# Mutating a minibinder against endoribonuclease YbeY

The target was endoribonuclease YbeY from Rhizobiales bacterium UBA3134.

Target sequence: MKPRPRRRPAGLQVEIMIDASGWGGLDDIEGLVEGAARAALHACGRPDTGEISVLLTDDQRLRALNLRYRNKDASTNVLSFAAATLPAAQTASQGVCGDIALAFGTIASEAAGEDKAIADHLRHLVIHGTLHLAGYDHENAADADAMEAIEITALASLGIANPYLVSHSESEA

Starting binder: EALLYRVRDGDYVFLIIALSDERDEDGRVDFEVLAAPRKRRGSRRRRREVISIFATRRSPEEALAAAIRALARRRR

Predicted complex (target, then binder):
Amino acid sequence: MKPRPRRRPAGLQVEIMIDASGWGGLDDIEGLVEGAARAALHACGRPDTGEISVLLTDDQRLRALNLRYRNKDASTNVLSFAAATLPAAQTASQGVCGDIALAFGTIASEAAGEDKAIADHLRHLVIHGTLHLAGYDHENAADADAMEAIEITALASLGIANPYLVSHSESEA
Amino acid sequence: EALLYRVRDGDYVFLIIALSDERDEDGRVDFEVLAAPRKRRGSRRRRREVISIFATRRSPEEALAAAIRALARRRR
């Protein structure tokens, strides 16, 4: 059972908790995270309302959460915990409520491997997690395509290139 | 069952994490409660200090109550 505040605030509320030091290298991390969450809601046509918490943490804690809550003892970059598990079509008129947890080391490693800024990769994963809170998934090809299309739209609104286009890198001569 | 709970109470927001799915003989589970100061309206964003509070209780609600009492004691 989840306690409720006496009254919901107007507009989307994003609460950010940081419990790992690696995140200290990112300027305006709260703005990056809040902006990404809002971009996701806008891109999927949801009202800009609700309550999202974002835990910016380390690889060890996310692996523990993945094991505890997903029965997977494996590294992961982002986990989402929705307050409701209904499909997006059934929650489209409601505010988004839930939690997102992100692992710094995994995210930094992925960004380096893809030659992208950590801030851009972070924002993509916040968008991804927010869409999960909104009831989207990628359990089949059609659902994955729909979710990816929304992510691309949200990222474009932030000036971030489509991450699903595989561009060849310069080859060594 | 495993859920993160987000609760606003007073000057803090809380995330409540069950650390295991095993219950002791009294039906209790180990919880970690992460507490961070609430963002003030109109305030410039600040780095948020997270306080970790551990409690062995039967429910996330009881773990939260224990965390709130522990925070109140720290302010004295």
């Amino acid at each position: 059972m989840k306690p409720r505040p006496r009254r919901r605030p107007a507009g989307l509320q994003v609460e950010i908790m940081i419990d790992a030091s690696g995140w200290g290298g990112l300027d305006d991390i709260e703005g990056l995270v809040e902006g990404a969450a809002r971009a996701a809601l806008h891109a999927c046509g949801r009202p800009d309302t609700g309550e999202i918490s974002v835990l910016l943490t380390d690889d060890q804690r996310l692996r523990a959460l993945n094991l505890r809550y997903r029965n997977k003892d494996a590294s992961t970059n982002v986990l989402s915990f929705a307050a409701a598990t209904l499909p997006a079509a059934q929650t489209a008129s409601q505010g988004v409520c839930g939690d997102i947890a992100l692992a710094f080391g995994t995210i930094a490693s992925e960004a380096a491997g893809e030659d992208k800024a950590i801030a851009d990769h972070l924002r993509h994963l916040v968008i991804h997690g927010t869409l999960h809170l909104a009831g989207y998934d990628h359990e089949n090809a059609a659902d994955a395509d729909a979710m990816e299309a929304i992510e691309i739209t949200a990222l474009a609104s932030l000036g971030i290139a489509n991450p699903y286009l595989v561009s060849h890198s310069e080859s060594e001569a | 069952e495993a859920l993160l709970y987000r609760v606003r109470d007073g000057d803090y927001v809380f995330l409540i994490i069950a650390l295991s799915d095993e219950r002791d003989e009294d039906g209790r589970v180990d919880f970690e409660v992460l507490a961070a100061p609430r963002k003030r309206r109109g305030s410039r964003r600040r780095r948020r200090e997270v306080i970790s509070i551990f409690a062995t209780r039967r429910s996330p609600e009881e773990a939260l109550a224990a965390a709130i009492r522990a925070l109140a004691r720290r302010r004295r």

All structures and effects on binding described here were computed, and none was measured in a laboratory.

## Round 1: E to R at position 1, L to Y at 4, V to L at 13

Binder L4 rested against target F81 and D99, and V13 against target E15 and M17, while E1 had no steady partner. The prediction was a regression from the starting design, which remained the current lead. No reliable pose emerged, leaving the cause unclear.

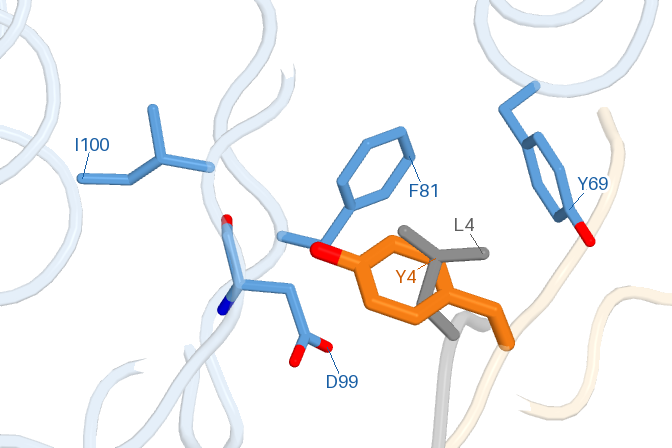
L to Y at position 4, overlaid on the earlier pose near target F81 and D99 (old side chain gray, new orange, target blue). Throughout, dashed lines are the polar contacts of just the one model drawn; the discussion ignores those that don't recur across predictions.

## Round 2: L to K at position 3, L to I at 4

Binder L3 grazed target Y69, while L4, on the first strand, met target F81 and D99. The variant showed better predicted binding and became the current lead. K3 hydrogen-bonded to the backbone of target R68 despite their like charges, and I4 contacted target Y69, F81 and A83. Binder I4 and R6 both formed backbone hydrogen bonds with target A84, a pairing that isoleucine's preference for strands may have encouraged.

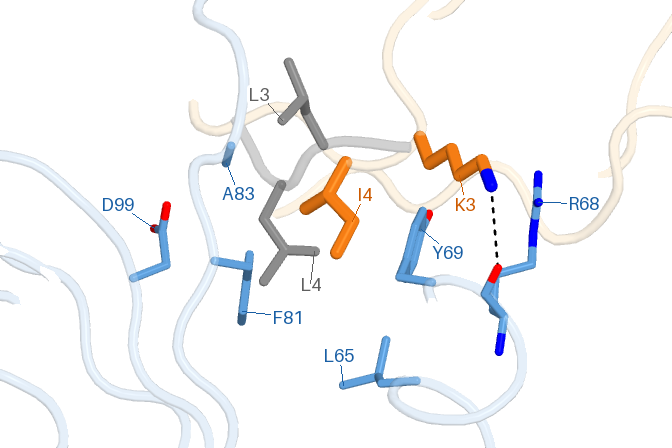
L to K at position 3 and L to I at 4, with target R68, Y69, F81 and A83.

## Round 3: V to A at position 13, K to R at 39

Binder V13 covered target E15 and M17, and K39 formed a salt bridge with target E30. Put simply, these mutations were predicted to make the binder stick far less tightly. It could not be placed confidently, perhaps because alanine offered too little packing.

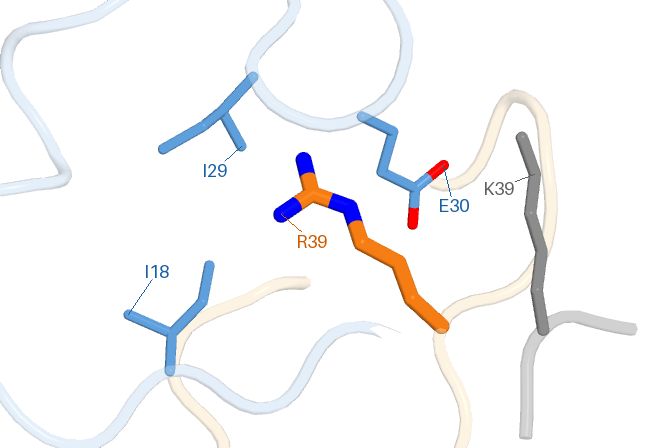
K to R at position 39, near target I18, I29 and E30.

## Round 4: A to R at position 18, E to V at 49

The backbone of binder A18 hydrogen-bonded to target R68, and loop residue E49 brushed target I18. The computed result was a large regression from the current lead. There was no trustworthy pose to explain it.

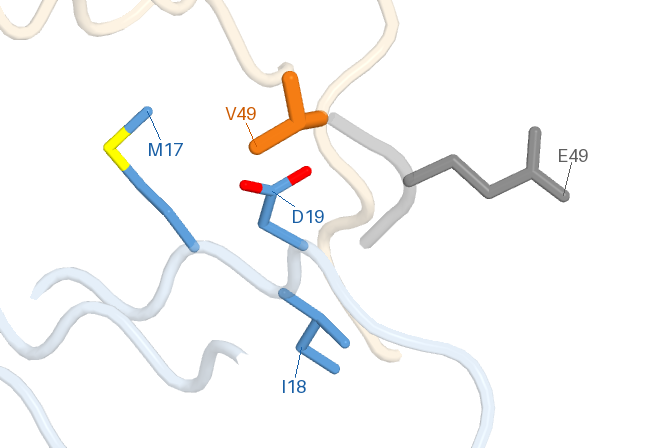
E to V at position 49, beside target M17, I18 and D19.

## Round 5: V to A at position 13, R to P at 47

Binder V13 lay on target E15 and M17, whereas loop residue R47 had no stable contact. This variant showed poorer predicted binding. A13 kept target E15 but lost M17, and P47 only skimmed target E30. Losing hydrophobic contact with the methionine was a plausible cost.

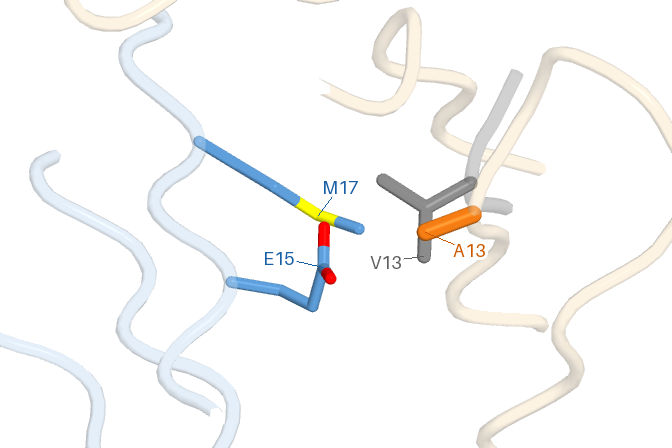
V to A at position 13, with target E15 and M17.

## Round 6: V to A at position 7, K to R at 39

Binder V7 touched target L86, and K39 paired with target E30. The mutated binder was predicted to stick more tightly and became the current lead. A7 still reached target L86, while binder R6 gained a backbone hydrogen bond to it and packing against target A83. R39 lay along target E30 and bridged to E34, probably helped by arginine's reach. Its presence here cast suspicion on the alanine in round 3.

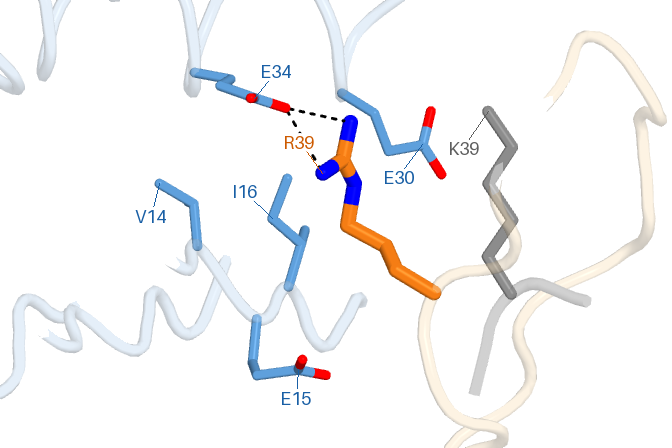
K to R at position 39, with target I16, E30 and E34.

## Round 7: V to M at position 13, A to N at 35

Binder V13 sat against target E15 and M17, and A35 just reached that methionine. The prediction fell behind the current lead. Both new residues kept those contacts, but binder L15 lost target M17 and R39 lost its bridge to target E34. The longer side chain at 13 may have displaced its neighbors.

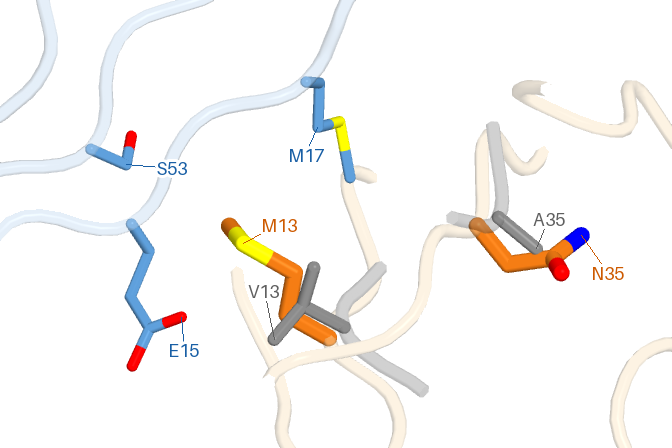
V to M at position 13 and A to N at 35, near target E15 and M17.

## Round 8: Y to V at position 5, R to T at 6, A to W at 36

Binder Y5 and R6 ran along the target's A83 to L86 loop, R6 also bridged to target D99, and A36 touched target M17. The variant showed much poorer predicted binding and had no dependable pose. Weaker loop contacts, a lost salt bridge or tryptophan's bulk could each have contributed.

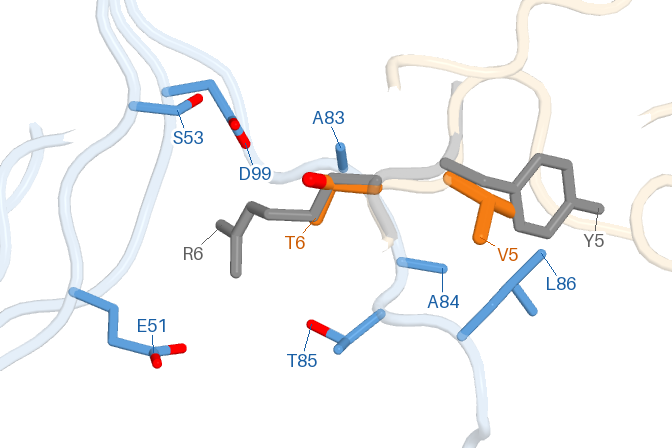
Y to V at position 5 and R to T at 6, overlaid on the earlier pose near target A84, L86 and D99.

## Round 9: Y to V at position 5, E to V at 61

Binder Y5 covered target A84 and L86, and helix residue E61 also met L86. In short, the binder was expected to stick far less tightly. Its placement was uncertain, but a second loss involving valine at 5 suggested that the aromatic ring mattered.

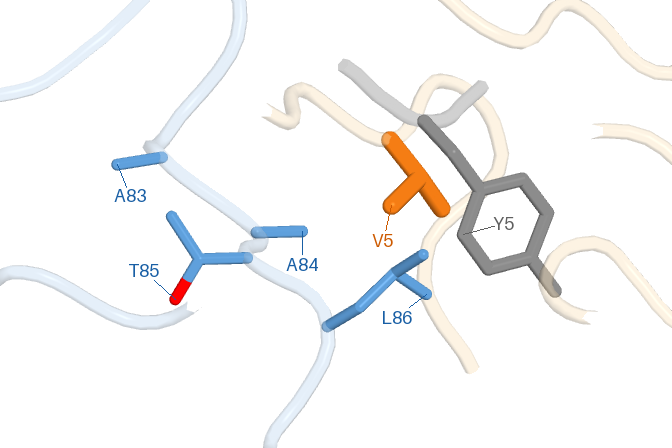
Y to V at position 5, beside target A84 and L86.

## Round 10: L to I at position 19, L to R at 34

Binder L19 grazed target R68, and L34, on the third strand, nestled against target L55 and R61. The computed outcome was a steep regression, without a convincing pose. Arginine probably suited neither the target's nonpolar leucine nor its positive R61.

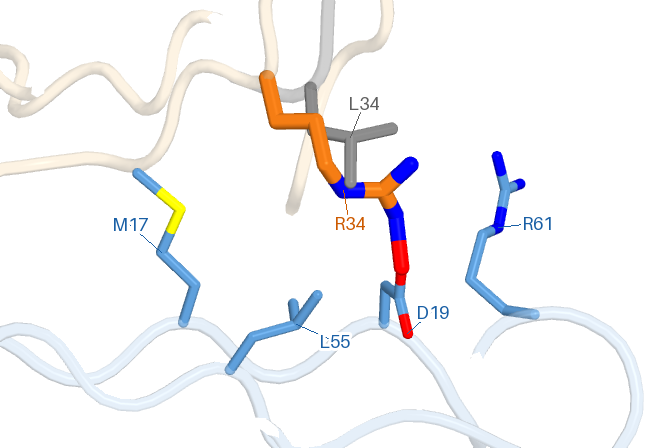
L to R at position 34, near target L55 and R61.

## Round 11: F to Y at position 14, L to Y at 19, E to D at 32

Binder F14 and L19 lightly touched target M17 and R68, respectively, and E32 bridged to target R61. This variant showed far poorer modelled binding, and no pose was reliable. Aspartate may have been too short for the bridge, though either tyrosine could have been responsible.

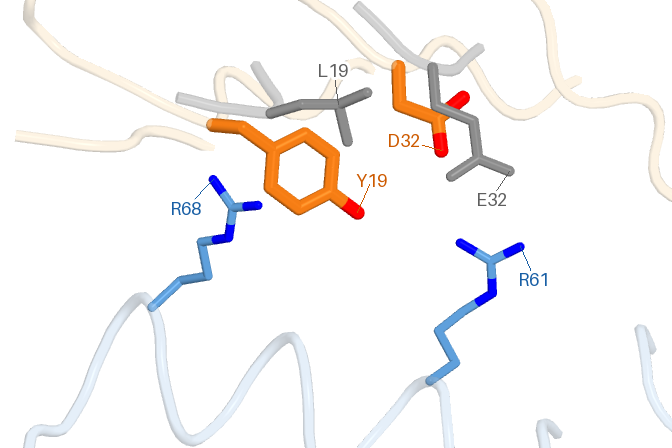
L to Y at position 19 and E to D at 32, with target R61 and R68.

## Round 12: A to G at position 7, V to T at 50

Binder A7 contacted target L86, and V50 lay across target M17, I18 and D19. The mutations loosened the predicted grip. G7 only brushed target A89, while T50 hydrogen-bonded to the backbone of target I18 and kept D19 but lost M17. The new bond apparently did not repay the lost nonpolar packing.

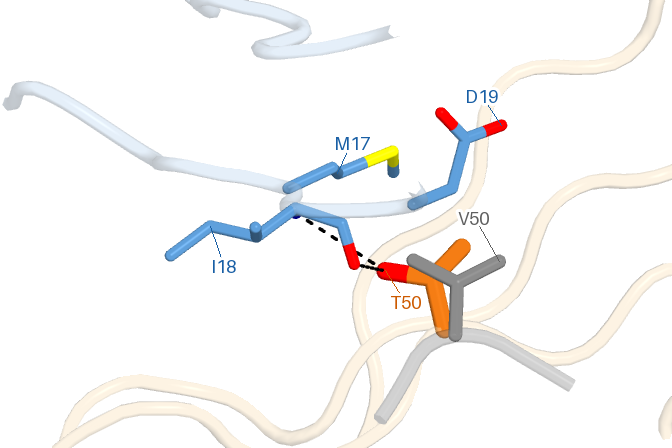
V to T at position 50, with target M17, I18 and D19.

## Round 13: I to F at position 17, R to P at 47, E to V at 49

Binder I17 touched target L65, while R47 and E49 had no steady partners. The prediction was an improvement, and this variant became the current lead. F17 spanned target R61 and L65. P47 settled against target I16, I18 and E30, V49 met target M17 and D19, and both formed backbone hydrogen bonds with target I18.

Each loop mutation had appeared separately in a losing variant. Together they may have fitted the loop to the target's strand, although their contribution could not be separated from the phenylalanine's.

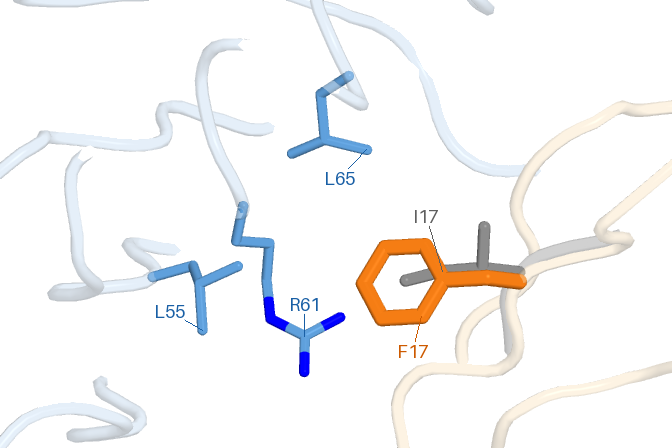
I to F at position 17, with target L55, R61 and L65.

## Round 14: V to A at position 13, P to A at 60

Binder V13 rested on target E15, and helix residue P60 on target L86. The variant showed much weaker predicted binding and could not be placed reliably. Alanine at 13 was again suspect, but removing proline might also have disturbed the helix's contact.

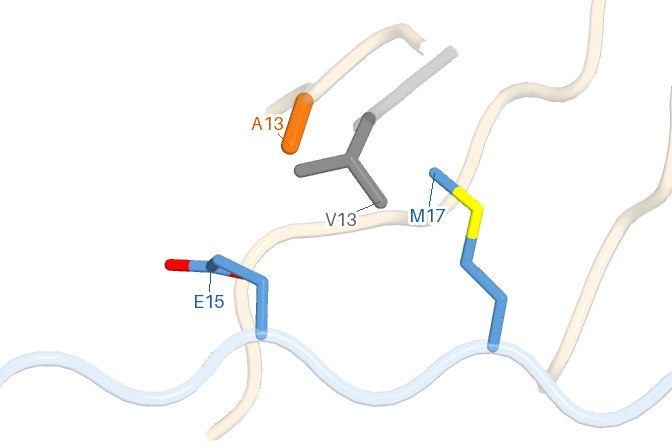
V to A at position 13, near target E15 and M17.

## Round 15: R to N at position 8, L to E at 34

Binder R8 bridged to target E15 and E51, and L34 contacted target M17 and R61. Put simply, the binder was predicted to hold far less tightly. No credible pose remained, possibly because one mutation removed a complementary charge and the other put charge against the methionine.

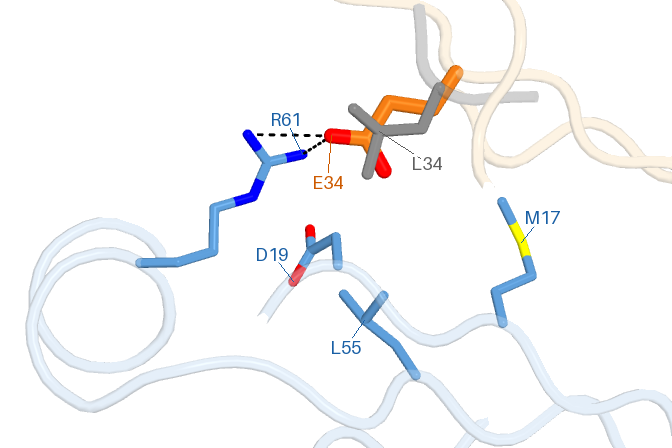
L to E at position 34, near target M17, L55 and R61.

## Round 16: A to R at position 18, R to K at 46

Binder A18 bonded through its backbone to target R68, and R46 hydrogen-bonded to the backbone of target L26. The prediction was essentially no change, so the current lead stayed. R18 kept the backbone bond despite the nearby like charge, presumably because that bond did not involve its side chain. K46 only grazed target I18 and L26, suggesting that the lost bond mattered little.

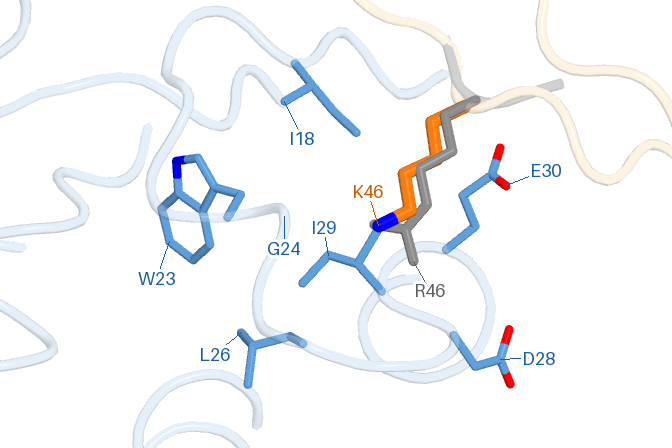
R to K at position 46, near target I18 and L26.

## Round 17: A to R at position 18, R to E at 69

Binder A18 held its backbone bond to target R68, while binder R69, in the helix, had no steady contact. The variant showed about the same predicted binding and was not kept. R18 again preserved the bond, and E69 found no partner. Arginine at 18 thus seemed unlikely to explain round 4 alone.

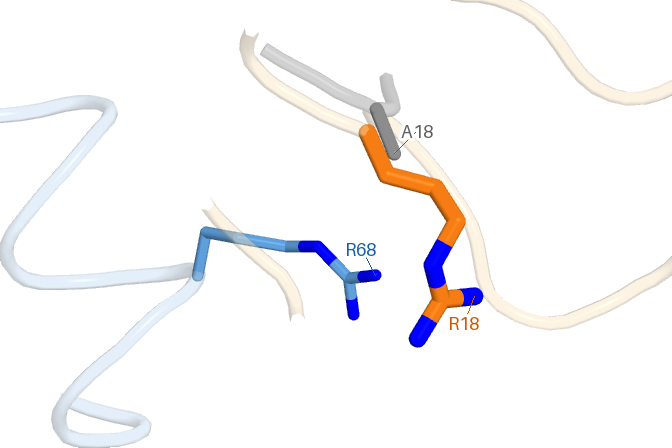
A to R at position 18, beside target R68.

## Round 18: K to Q at position 3, L to I at 15

Binder K3 lay against target R68 and Y69, and L15 against target M17 and L55. These mutations were predicted to make the binder stick much less tightly. Q3 retained only target Y69, while I15 kept both partners. Binder V13 regained target M17 as L34 lost it, and R39 lost target I16. Such modest shifts did not fully explain so large a drop.

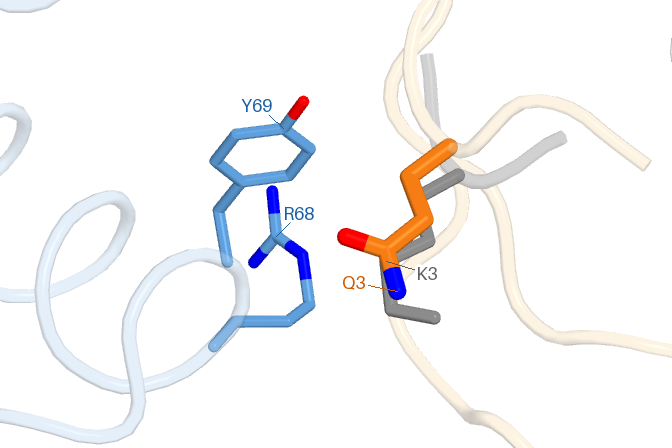
K to Q at position 3, with target R68 and Y69.

## The resulting design and what YbeY favored

The best design came from round 13 and also carried the mutations from rounds 2 and 6. It had a confidently modelled interface and far better predicted binding than the start.

Final binder: EAKIYRARDGDYVFLIFALSDERDEDGRVDFEVLAAPRRRRGSRRRPRVVISIFATRRSPEEALAAAIRALARRRR

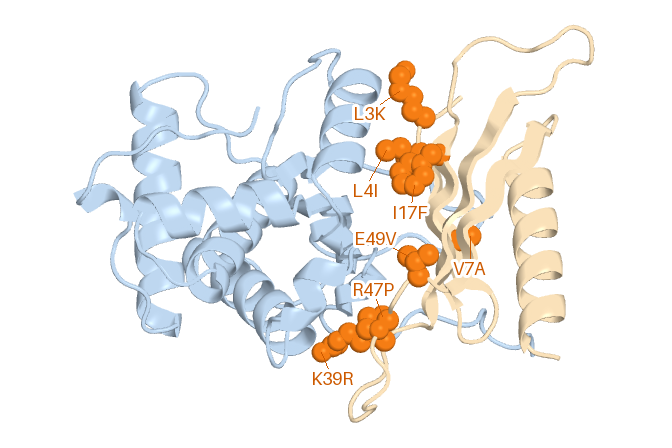
The final complex, with the target pale blue, the binder pale orange and side chains differing from the start as orange spheres.

The predictions favored backbone pairing at two sites: binder I4 and R6 with target A84 and L86, and binder P47 and V49 with target I18. Nonpolar packing supported these, with an aromatic Y5 on target L86, leucines at 15 and 34 around target M17, and F17 on target L65. Complementary charges completed the interface, with binder arginines at 6, 8 and 39 facing target D99, E51, E15 and E34, and binder D21 and E32 facing target R68 and R61.

Designs fared worse in the predictions when they replaced binder V13 with something smaller or larger, put either charge at 34, or traded Y5 for valine, whereas position 18 could tolerate arginine. Because mutations always came in groups, these preferences for individual residues remained inferences.